A leucine on one strand of the target, an antibiotic biosynthesis monooxygenase from Bacteroidota, marked the site studied here. Its strand also carried acidic side chains, while nearby helices supplied aromatic rings and lysines. The binder was a nanobody (VHH). All structures and outcomes described here were computed predictions about the interface, not measurements.

Target sequence: MMRKIKIAKTGLAFPILILTVQTLVSCTKPAVQMESHQKVRLAKLIIDSTQLETYQAMLKEEIEASMRLEPGVMTLYAVAEKDNPAHITILEIYASEDAYKIHLQTPHFIKYKTGTKDMVKSLELVETIPLIPDMKIK

Starting nanobody: DVQLQASGGGSVQAGGSLRLSCVASQNLSDFYGLGWYRQVPGSQRERVALISRVGTFYAGSVEGRFTISRDNAKNSIYLQMNNLKPEDSAVYYCRAADYRDYWGQGTQVTVSS

This is the structural model for those sequences.
Amino acid sequence: MMRKIKIAKTGLAFPILILTVQTLVSCTKPAVQMESHQKVRLAKLIIDSTQLETYQAMLKEEIEASMRLEPGVMTLYAVAEKDNPAHITILEIYASEDAYKIHLQTPHFIKYKTGTKDMVKSLELVETIPLIPDMKIK
Amino acid sequence: DVQLQASGGGSVQAGGSLRLSCVASQNLSDFYGLGWYRQVPGSQRERVALISRVGTFYAGSVEGRFTISRDNAKNSIYLQMNNLKPEDSAVYYCRAADYRDYWGQGTQVTVSS
């Protein structure tokens, strides 16, 4: 029994590139206006170590939903310190202050915030200035 | 929205004491970080004292002289400032964070020698 996955991959040959061409044209250039209004910050968290696995699962769900559903969320890149994994830093990049405000009202963010309320022992929010504004995270 | 009302600033001579207060419009348990910052004209705001569920943190220049505390029943945080020095003169701001930053309007502290 088996089988079967053959169907999906063949369809991609059709460069649905009509859409990608349309989206590529719309995705191309920021050359016209740099991201002078981007909001860039670090969120530095200390998590209850007894709840760390659960927290990480909830964070993963929130970040994946944010990156999939919100065009205004450019990056939510989370790391834990290798020798102290309850200490987590998230690099956050939003297309604008408005995009950030929208993010805070989404169901997936609210689910994360309310569900992890008792797991977060400390949160420090650090506003930052990009040193290389045109650099993208691949 | 969240309002933070700071008070308690004023003028004192070096060696004196002041107590700053900041009243939040909602329960302090809604925030993960609470603190005091200060700013001298022409400089960036600097962190003075923080309080969270992991404890307290102080800038080195104020450690041993300043004490941050909280009163959950009054939705208030405080900064007790003892042995004040002229370099402590600044506008002091309280801050609260719950993935948003909220700032009080600031209260002036002036320490004369």

That leucine, target Leu123, met both CDR1 and CDR3 in the starting model, while CDR2 lay along target Lys121 and Ser122. Each trial mutated the nanobody and was compared with the baseline, the best design up to that point.

Trial 1 was Y32V/R100Y. Binder Tyr32 in CDR1 had rested against target Lys117, Val120 and Leu123, and Arg100 in CDR3 against target Leu104. The pair gave a predicted loss. The variant could not be placed reliably on the target, so no contacts were available to explain the result.

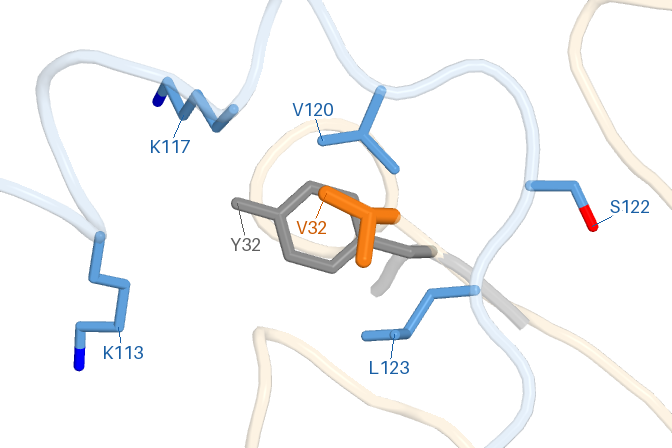
Y32V near target Lys117, Val120 and Leu123, with the old side chain gray, the new one orange and target residues blue. Here and below, any dashes link polar atoms that lie close in one sampled model; only those that persist from model to model count as bonds in the text.

Trial 2 combined R53A/D98T. Arg53 in CDR2 had hydrogen-bonded to the backbone of target Lys117 and Val120 and paired its own backbone with target Lys121. Asp98 in CDR3 had formed a salt bridge with target Lys113. The calculation strongly disfavored the variant and left its position uncertain. Losing either charged side chain may have mattered.

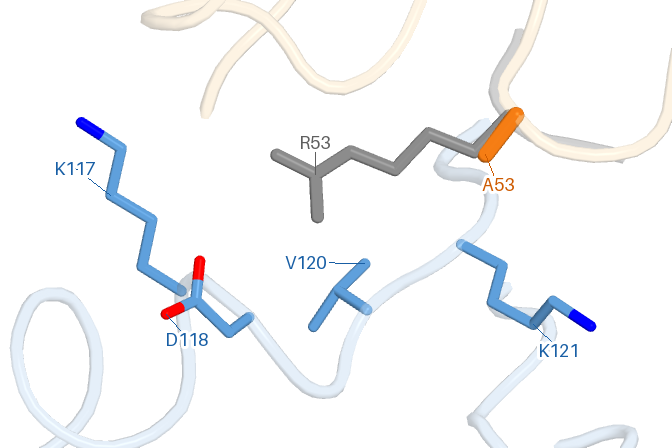
R53A overlaid on the baseline pose, with target Lys117, Asp118, Val120 and Lys121.

Trial 3, Y32L/R100Y, replaced binder Tyr32, which lay on target Lys117, Val120 and Leu123, and binder Arg100, which lay on target Leu104. This was a predicted gain, and both mutations entered the baseline. Leu32 kept the tyrosine's partners and added a backbone hydrogen bond with target Leu123. Binder Tyr100 hydrogen-bonded to the backbone of target Leu104 and also reached Phe109 and Lys113. Only position 32 differed from trial 1, so leucine was preferred to valine, perhaps for its longer reach into this largely nonpolar patch.

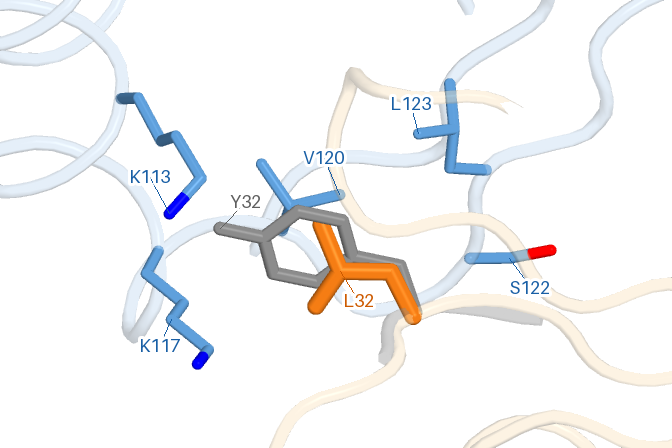
Y32L beside target Lys117, Val120 and Leu123.

Trial 4 introduced Y99E in CDR3. Tyr99 had sat among target Phe109, Tyr112, Lys113 and Leu123, hydrogen-bonding to Thr116. The mutation was predicted to impair binding severely. No dependable pose emerged, but a carboxylate was probably a poor substitute for a ring among such hydrophobic neighbors.

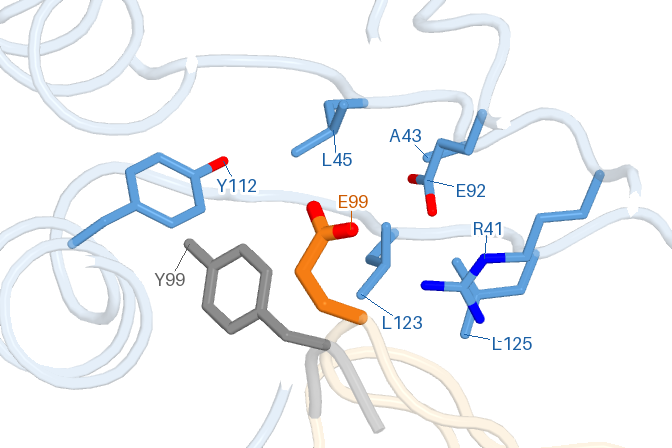
Y99E overlaid on the baseline pose, with target Leu45, Glu92, Tyr112 and Leu123.

Trial 5 was A97M, at a CDR3 alanine that had only grazed target Leu123 and Leu125. A large predicted gain followed, and the mutation was carried forward. Met97 lay along target Leu123, Glu124 and Leu125, although binder Tyr99 lost its contact with Leu123. The long, flexible, nonpolar side chain seemed to fill space over the strand that alanine had left open.

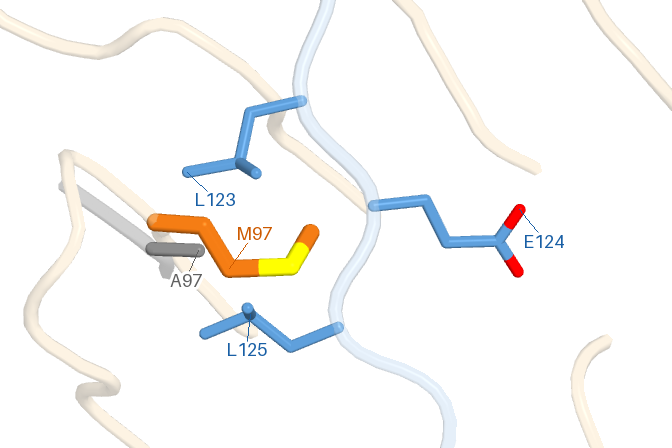
A97M with target Leu123, Glu124 and Leu125.

Trial 6 made D98G/Y99F. In this baseline, binder Asp98 had salt bridges to target Lys113 and Lys117, while binder Tyr99 touched both lysines and target Tyr112 and hydrogen-bonded to Thr116. The result was a large predicted loss, with no trustworthy placement. The missing charge, the missing hydroxyl or a loop loosened by glycine could each have contributed.

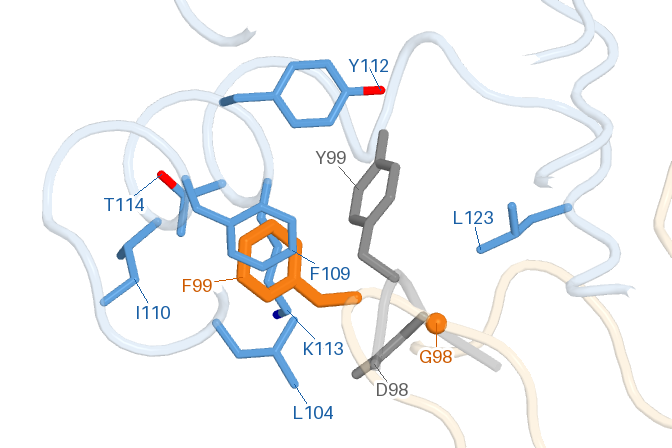
D98G/Y99F overlaid on the baseline pose, with target Phe109, Tyr112 and Lys113.

Trial 7, L32Y/Y99I, changed the binder leucine on target Lys117, Val120 and Leu123 and the binder tyrosine on target Tyr112, Lys113 and Lys117. It was heavily disfavored by the calculation. Tyr32 retained the leucine's contacts, and Ile99 touched target Phe109, Tyr112 and Lys113 without bonding to Thr116. Loss of the ring at 99 was a plausible cause, though it was not isolated.

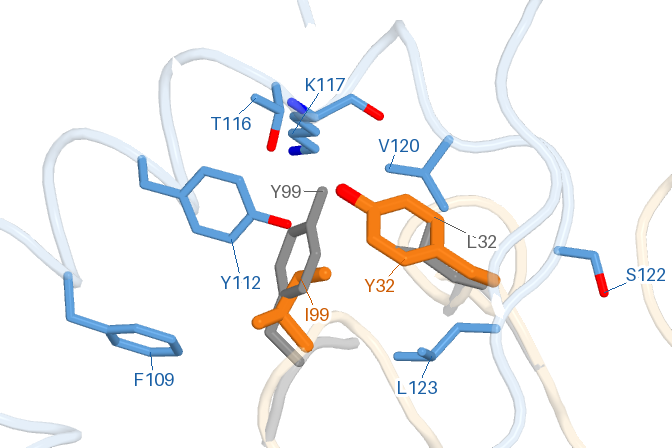
L32Y/Y99I with target Phe109, Tyr112, Lys117 and Leu123.

Trial 8 was R53T/D101F. Binder Arg53 had hydrogen-bonded to the backbone of target Val120 and Lys121. Asp101 in CDR3 had touched target Leu125, close to the like charge of Glu127. Predicted binding fell sharply. The complex was too uncertain to interpret, but any relief of charge repulsion evidently did not offset the cost.

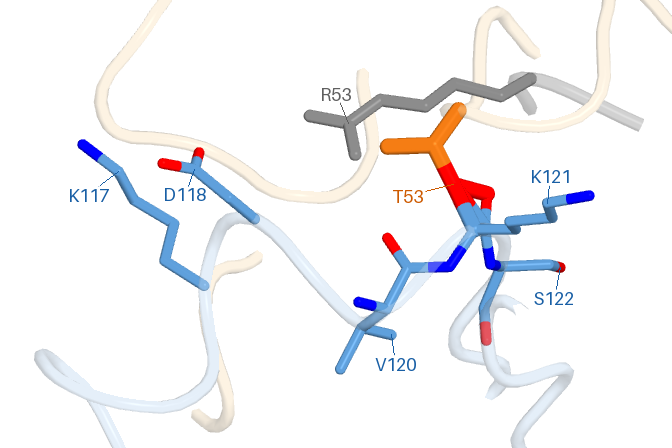
R53T near target Val120, Lys121 and Ser122.

Trial 9 brought L50N/Y99T. Leu50 in CDR2 had leaned on target Glu124, and binder Tyr99 on target Tyr112, Lys113 and Lys117. The predicted loss was large. Asn50 scarcely reached Glu124, while Thr99 touched target Phe109 and Leu123 and bonded through its backbone to Arg41. Both smaller, polar replacements probably covered less of the target's surface.

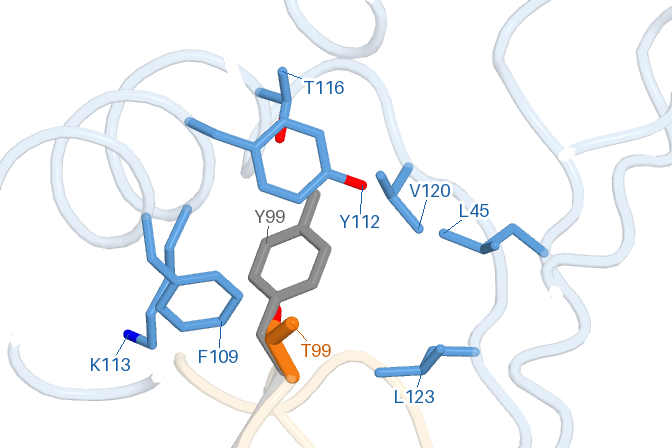
Y99T with target Phe109, Tyr112, Lys113 and Leu123.

Trial 10, D98F, replaced the binder aspartate that bridged target Lys113 and Lys117. The calculation disfavored it. Phe98 still lay against both lysines, and binder Asp30 gained a salt bridge to Lys117. A ring could cover the lysines' carbon chains but not balance their charge, which suggested why aspartate suited this spot.

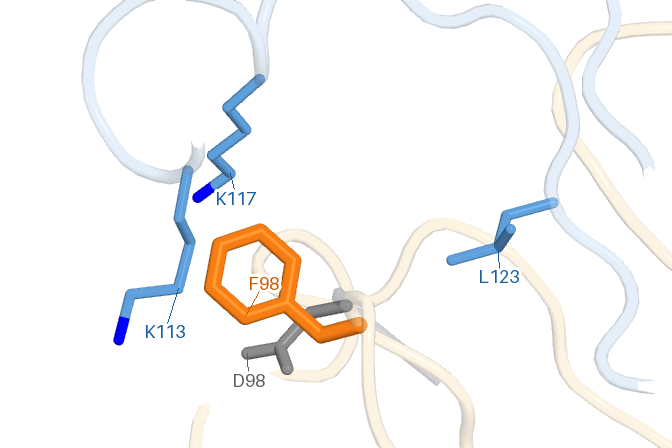
D98F beside target Lys113, Lys117 and Leu123.

Trial 11 was S52V/D101G. Ser52 in CDR2 had hydrogen-bonded to target Ser122, and binder Asp101 had rested on target Leu125. The pair was predicted to impair binding greatly. Val52 touched Ser122 without that bond, and Gly101 made little contact. Binder Leu32 also lost its backbone bond to target Leu123, and binder Arg47 and Leu50 their packing against Glu124, suggesting a looser fit along the strand.

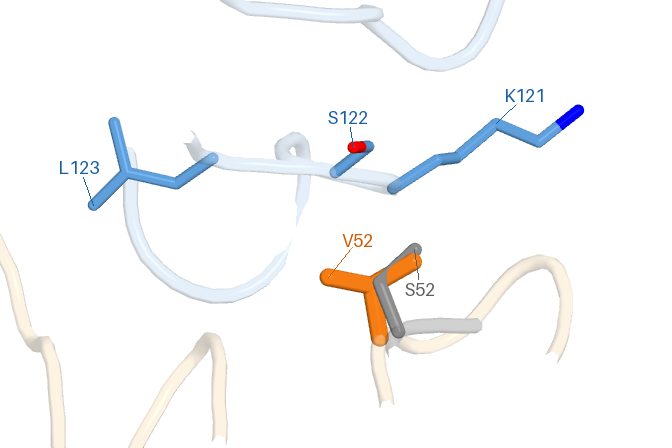
S52V with target Lys121, Ser122 and Leu123.

Trial 12, D98Y/Y99Q, exchanged the binder aspartate paired with target Lys113 and Lys117 and the adjacent tyrosine, which touched those lysines and target Tyr112. A large predicted loss resulted. Tyr98 lay on both lysines and hydrogen-bonded with Lys113, while Gln99 only bonded to the backbone of target Leu104. A ring at 98 apparently could not replace the salt bridges and the packing at 99.

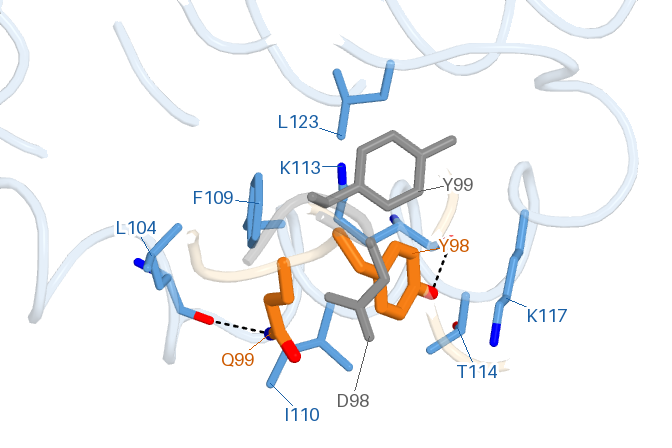
D98Y/Y99Q with target Leu104, Phe109, Lys113 and Lys117.

Trial 13 made R53G/Y99N. Binder Arg53 had held the target backbone at Val120 and Lys121, and binder Tyr99 had lain against the helix bearing target Tyr112. The variant was strongly disfavored by the calculation and found no well-defined pose. A small polar residue at 99 was one possible cause, and added flexibility in CDR2 another.

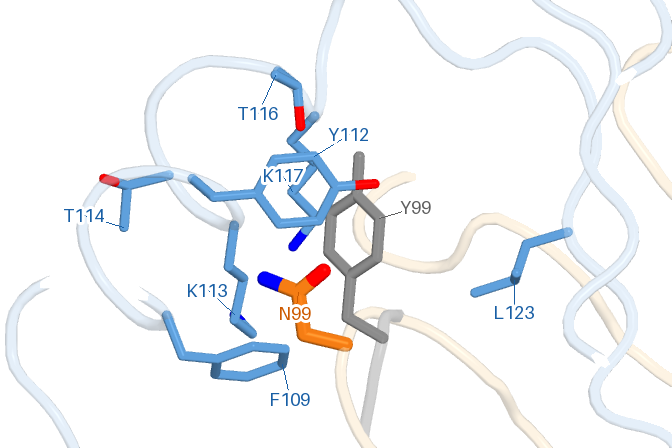
Y99N overlaid on the baseline pose, with target Tyr112, Lys113, Thr116 and Lys117.

Trial 14 was L32I. Binder Leu32 had contacted target Lys117, Val120 and Leu123, pairing backbones with the last. The swap gave a predicted loss. Ile32 kept those neighbors and added target Ser122, but the backbone hydrogen bond disappeared. Isoleucine, like valine, branches next to the backbone, and that shape may have hindered a close approach to the strand.

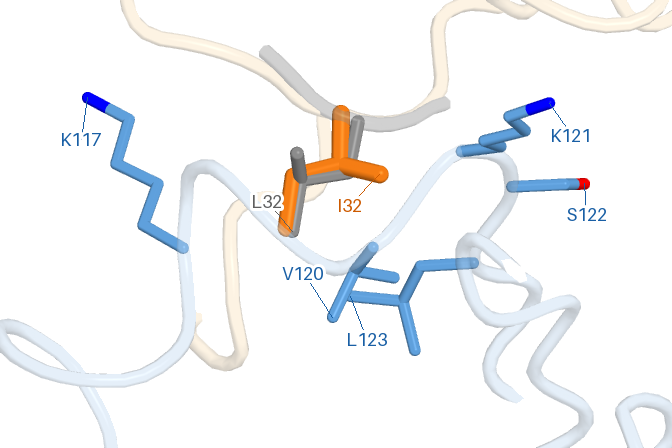
L32I near target Lys117, Val120, Ser122 and Leu123.

Trial 15, L50R/D101I, altered binder Leu50, on target Glu124, and binder Asp101, on target Leu125. Binding was predicted to suffer greatly. Arg50 formed a salt bridge with Glu124 and Ile101 stayed on Leu125, but binder Arg47 and Arg95 lost their respective packing against those residues. The new side chains may have displaced useful neighbors.

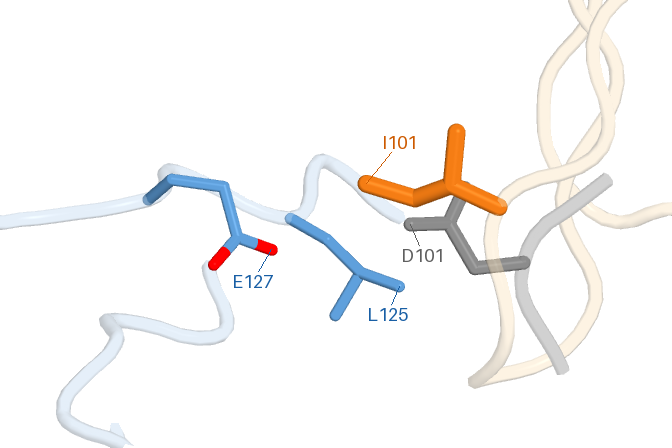
D101I beside target Leu125 and Glu127.

Trial 16 was R53D/Y99W. Binder Arg53 had bonded to the backbone of target Val120 and Lys121, and binder Tyr99 had touched target Tyr112, Lys113 and Lys117 and bonded to Thr116. The calculation favored the pair, which joined the baseline. Trp99 reached target Ala43, Leu45, Phe109, Tyr112, Lys113 and Leu123, and its backbone bonded to target Arg41 and Tyr100. Asp53 lost the Val120 bond but kept the pairing with Lys121. The broad indole probably filled the hydrophobic pocket between helix and strands, although neither mutation was tested alone.

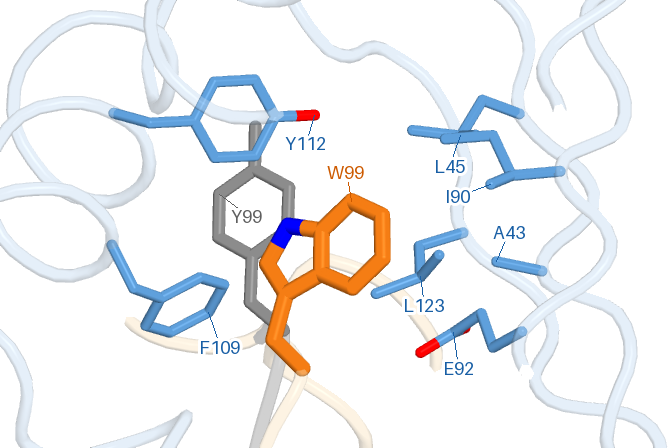
Y99W among target Ala43, Leu45, Phe109, Tyr112 and Leu123.

Trial 17, S52V/D101S, replaced the binder serine bonded to target Ser122 and the binder aspartate on target Leu125. It produced a large predicted loss. Val52 kept contact but no hydrogen bond, and Ser101 had no lasting partner. As in trial 11, binder Leu32 lost its backbone bond to target Leu123. Both trials removed Ser52 and Asp101 together, so either could have been responsible.

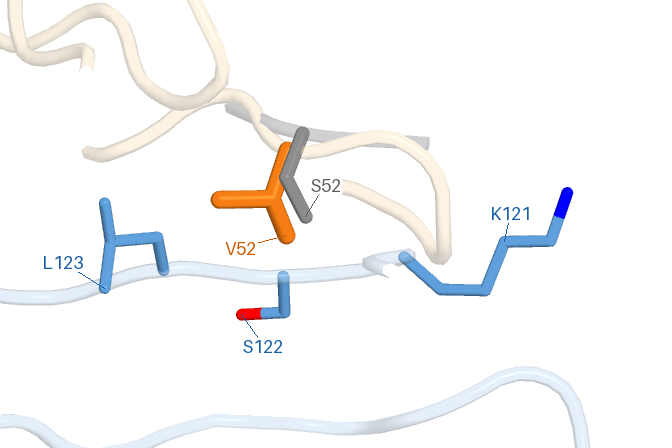
S52V beside target Lys121, Ser122 and Leu123.

The best design came from trial 16 and carried Y32L/R53D/A97M/Y99W/R100Y. It showed a large predicted gain over the start, with a confidently modelled interface.

Final nanobody: DVQLQASGGGSVQAGGSLRLSCVASQNLSDFLGLGWYRQVPGSQRERVALISDVGTFYAGSVEGRFTISRDNAKNSIYLQMNNLKPEDSAVYYCRAMDWYDYWGQGTQVTVSS

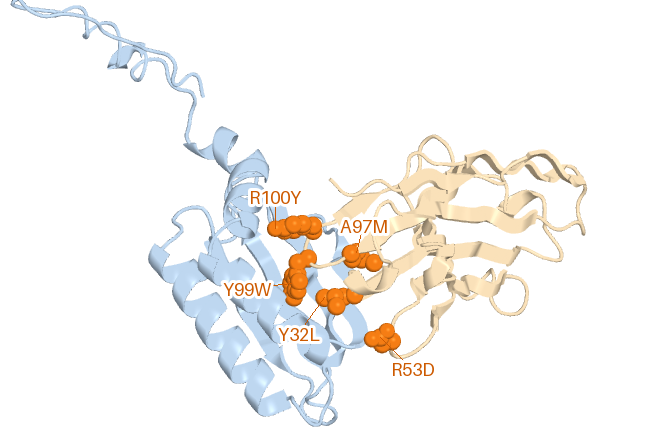
The whole final complex, with the target pale blue, the binder pale orange and side chains that differ from the start as orange spheres.

Overall, the predictions favored a binder that followed the target strand from Lys121 to Leu125 and filled the pocket beside it. Along the strand, they preferred leucine at binder position 32, against target Val120 and Leu123, and a long nonpolar methionine at 97, the clearest single gain. In the pocket lined by target Leu45, Phe109 and Tyr112, they favored a large aromatic at 99, with tryptophan in the best design. Binder Tyr100 covered target Leu104, though its own contribution was never isolated.

Polar contacts framed this core. Binder Asp98 and Asp30 met target Lys113 and Lys117, binder Arg47 and Arg95 met target Glu124 and Glu127, and binder Ser52 bonded to target Ser122. Position 53 paired backbones with target Lys121 as either arginine or aspartate.

The calculations argued against valine or isoleucine at 32, giving up the acid at 98, and glutamate at 99. Other residues smaller than tyrosine at 99, and replacements of binder Leu50, Ser52 or Asp101, were also disfavored, but only as members of pairs, so those cautions were less certain.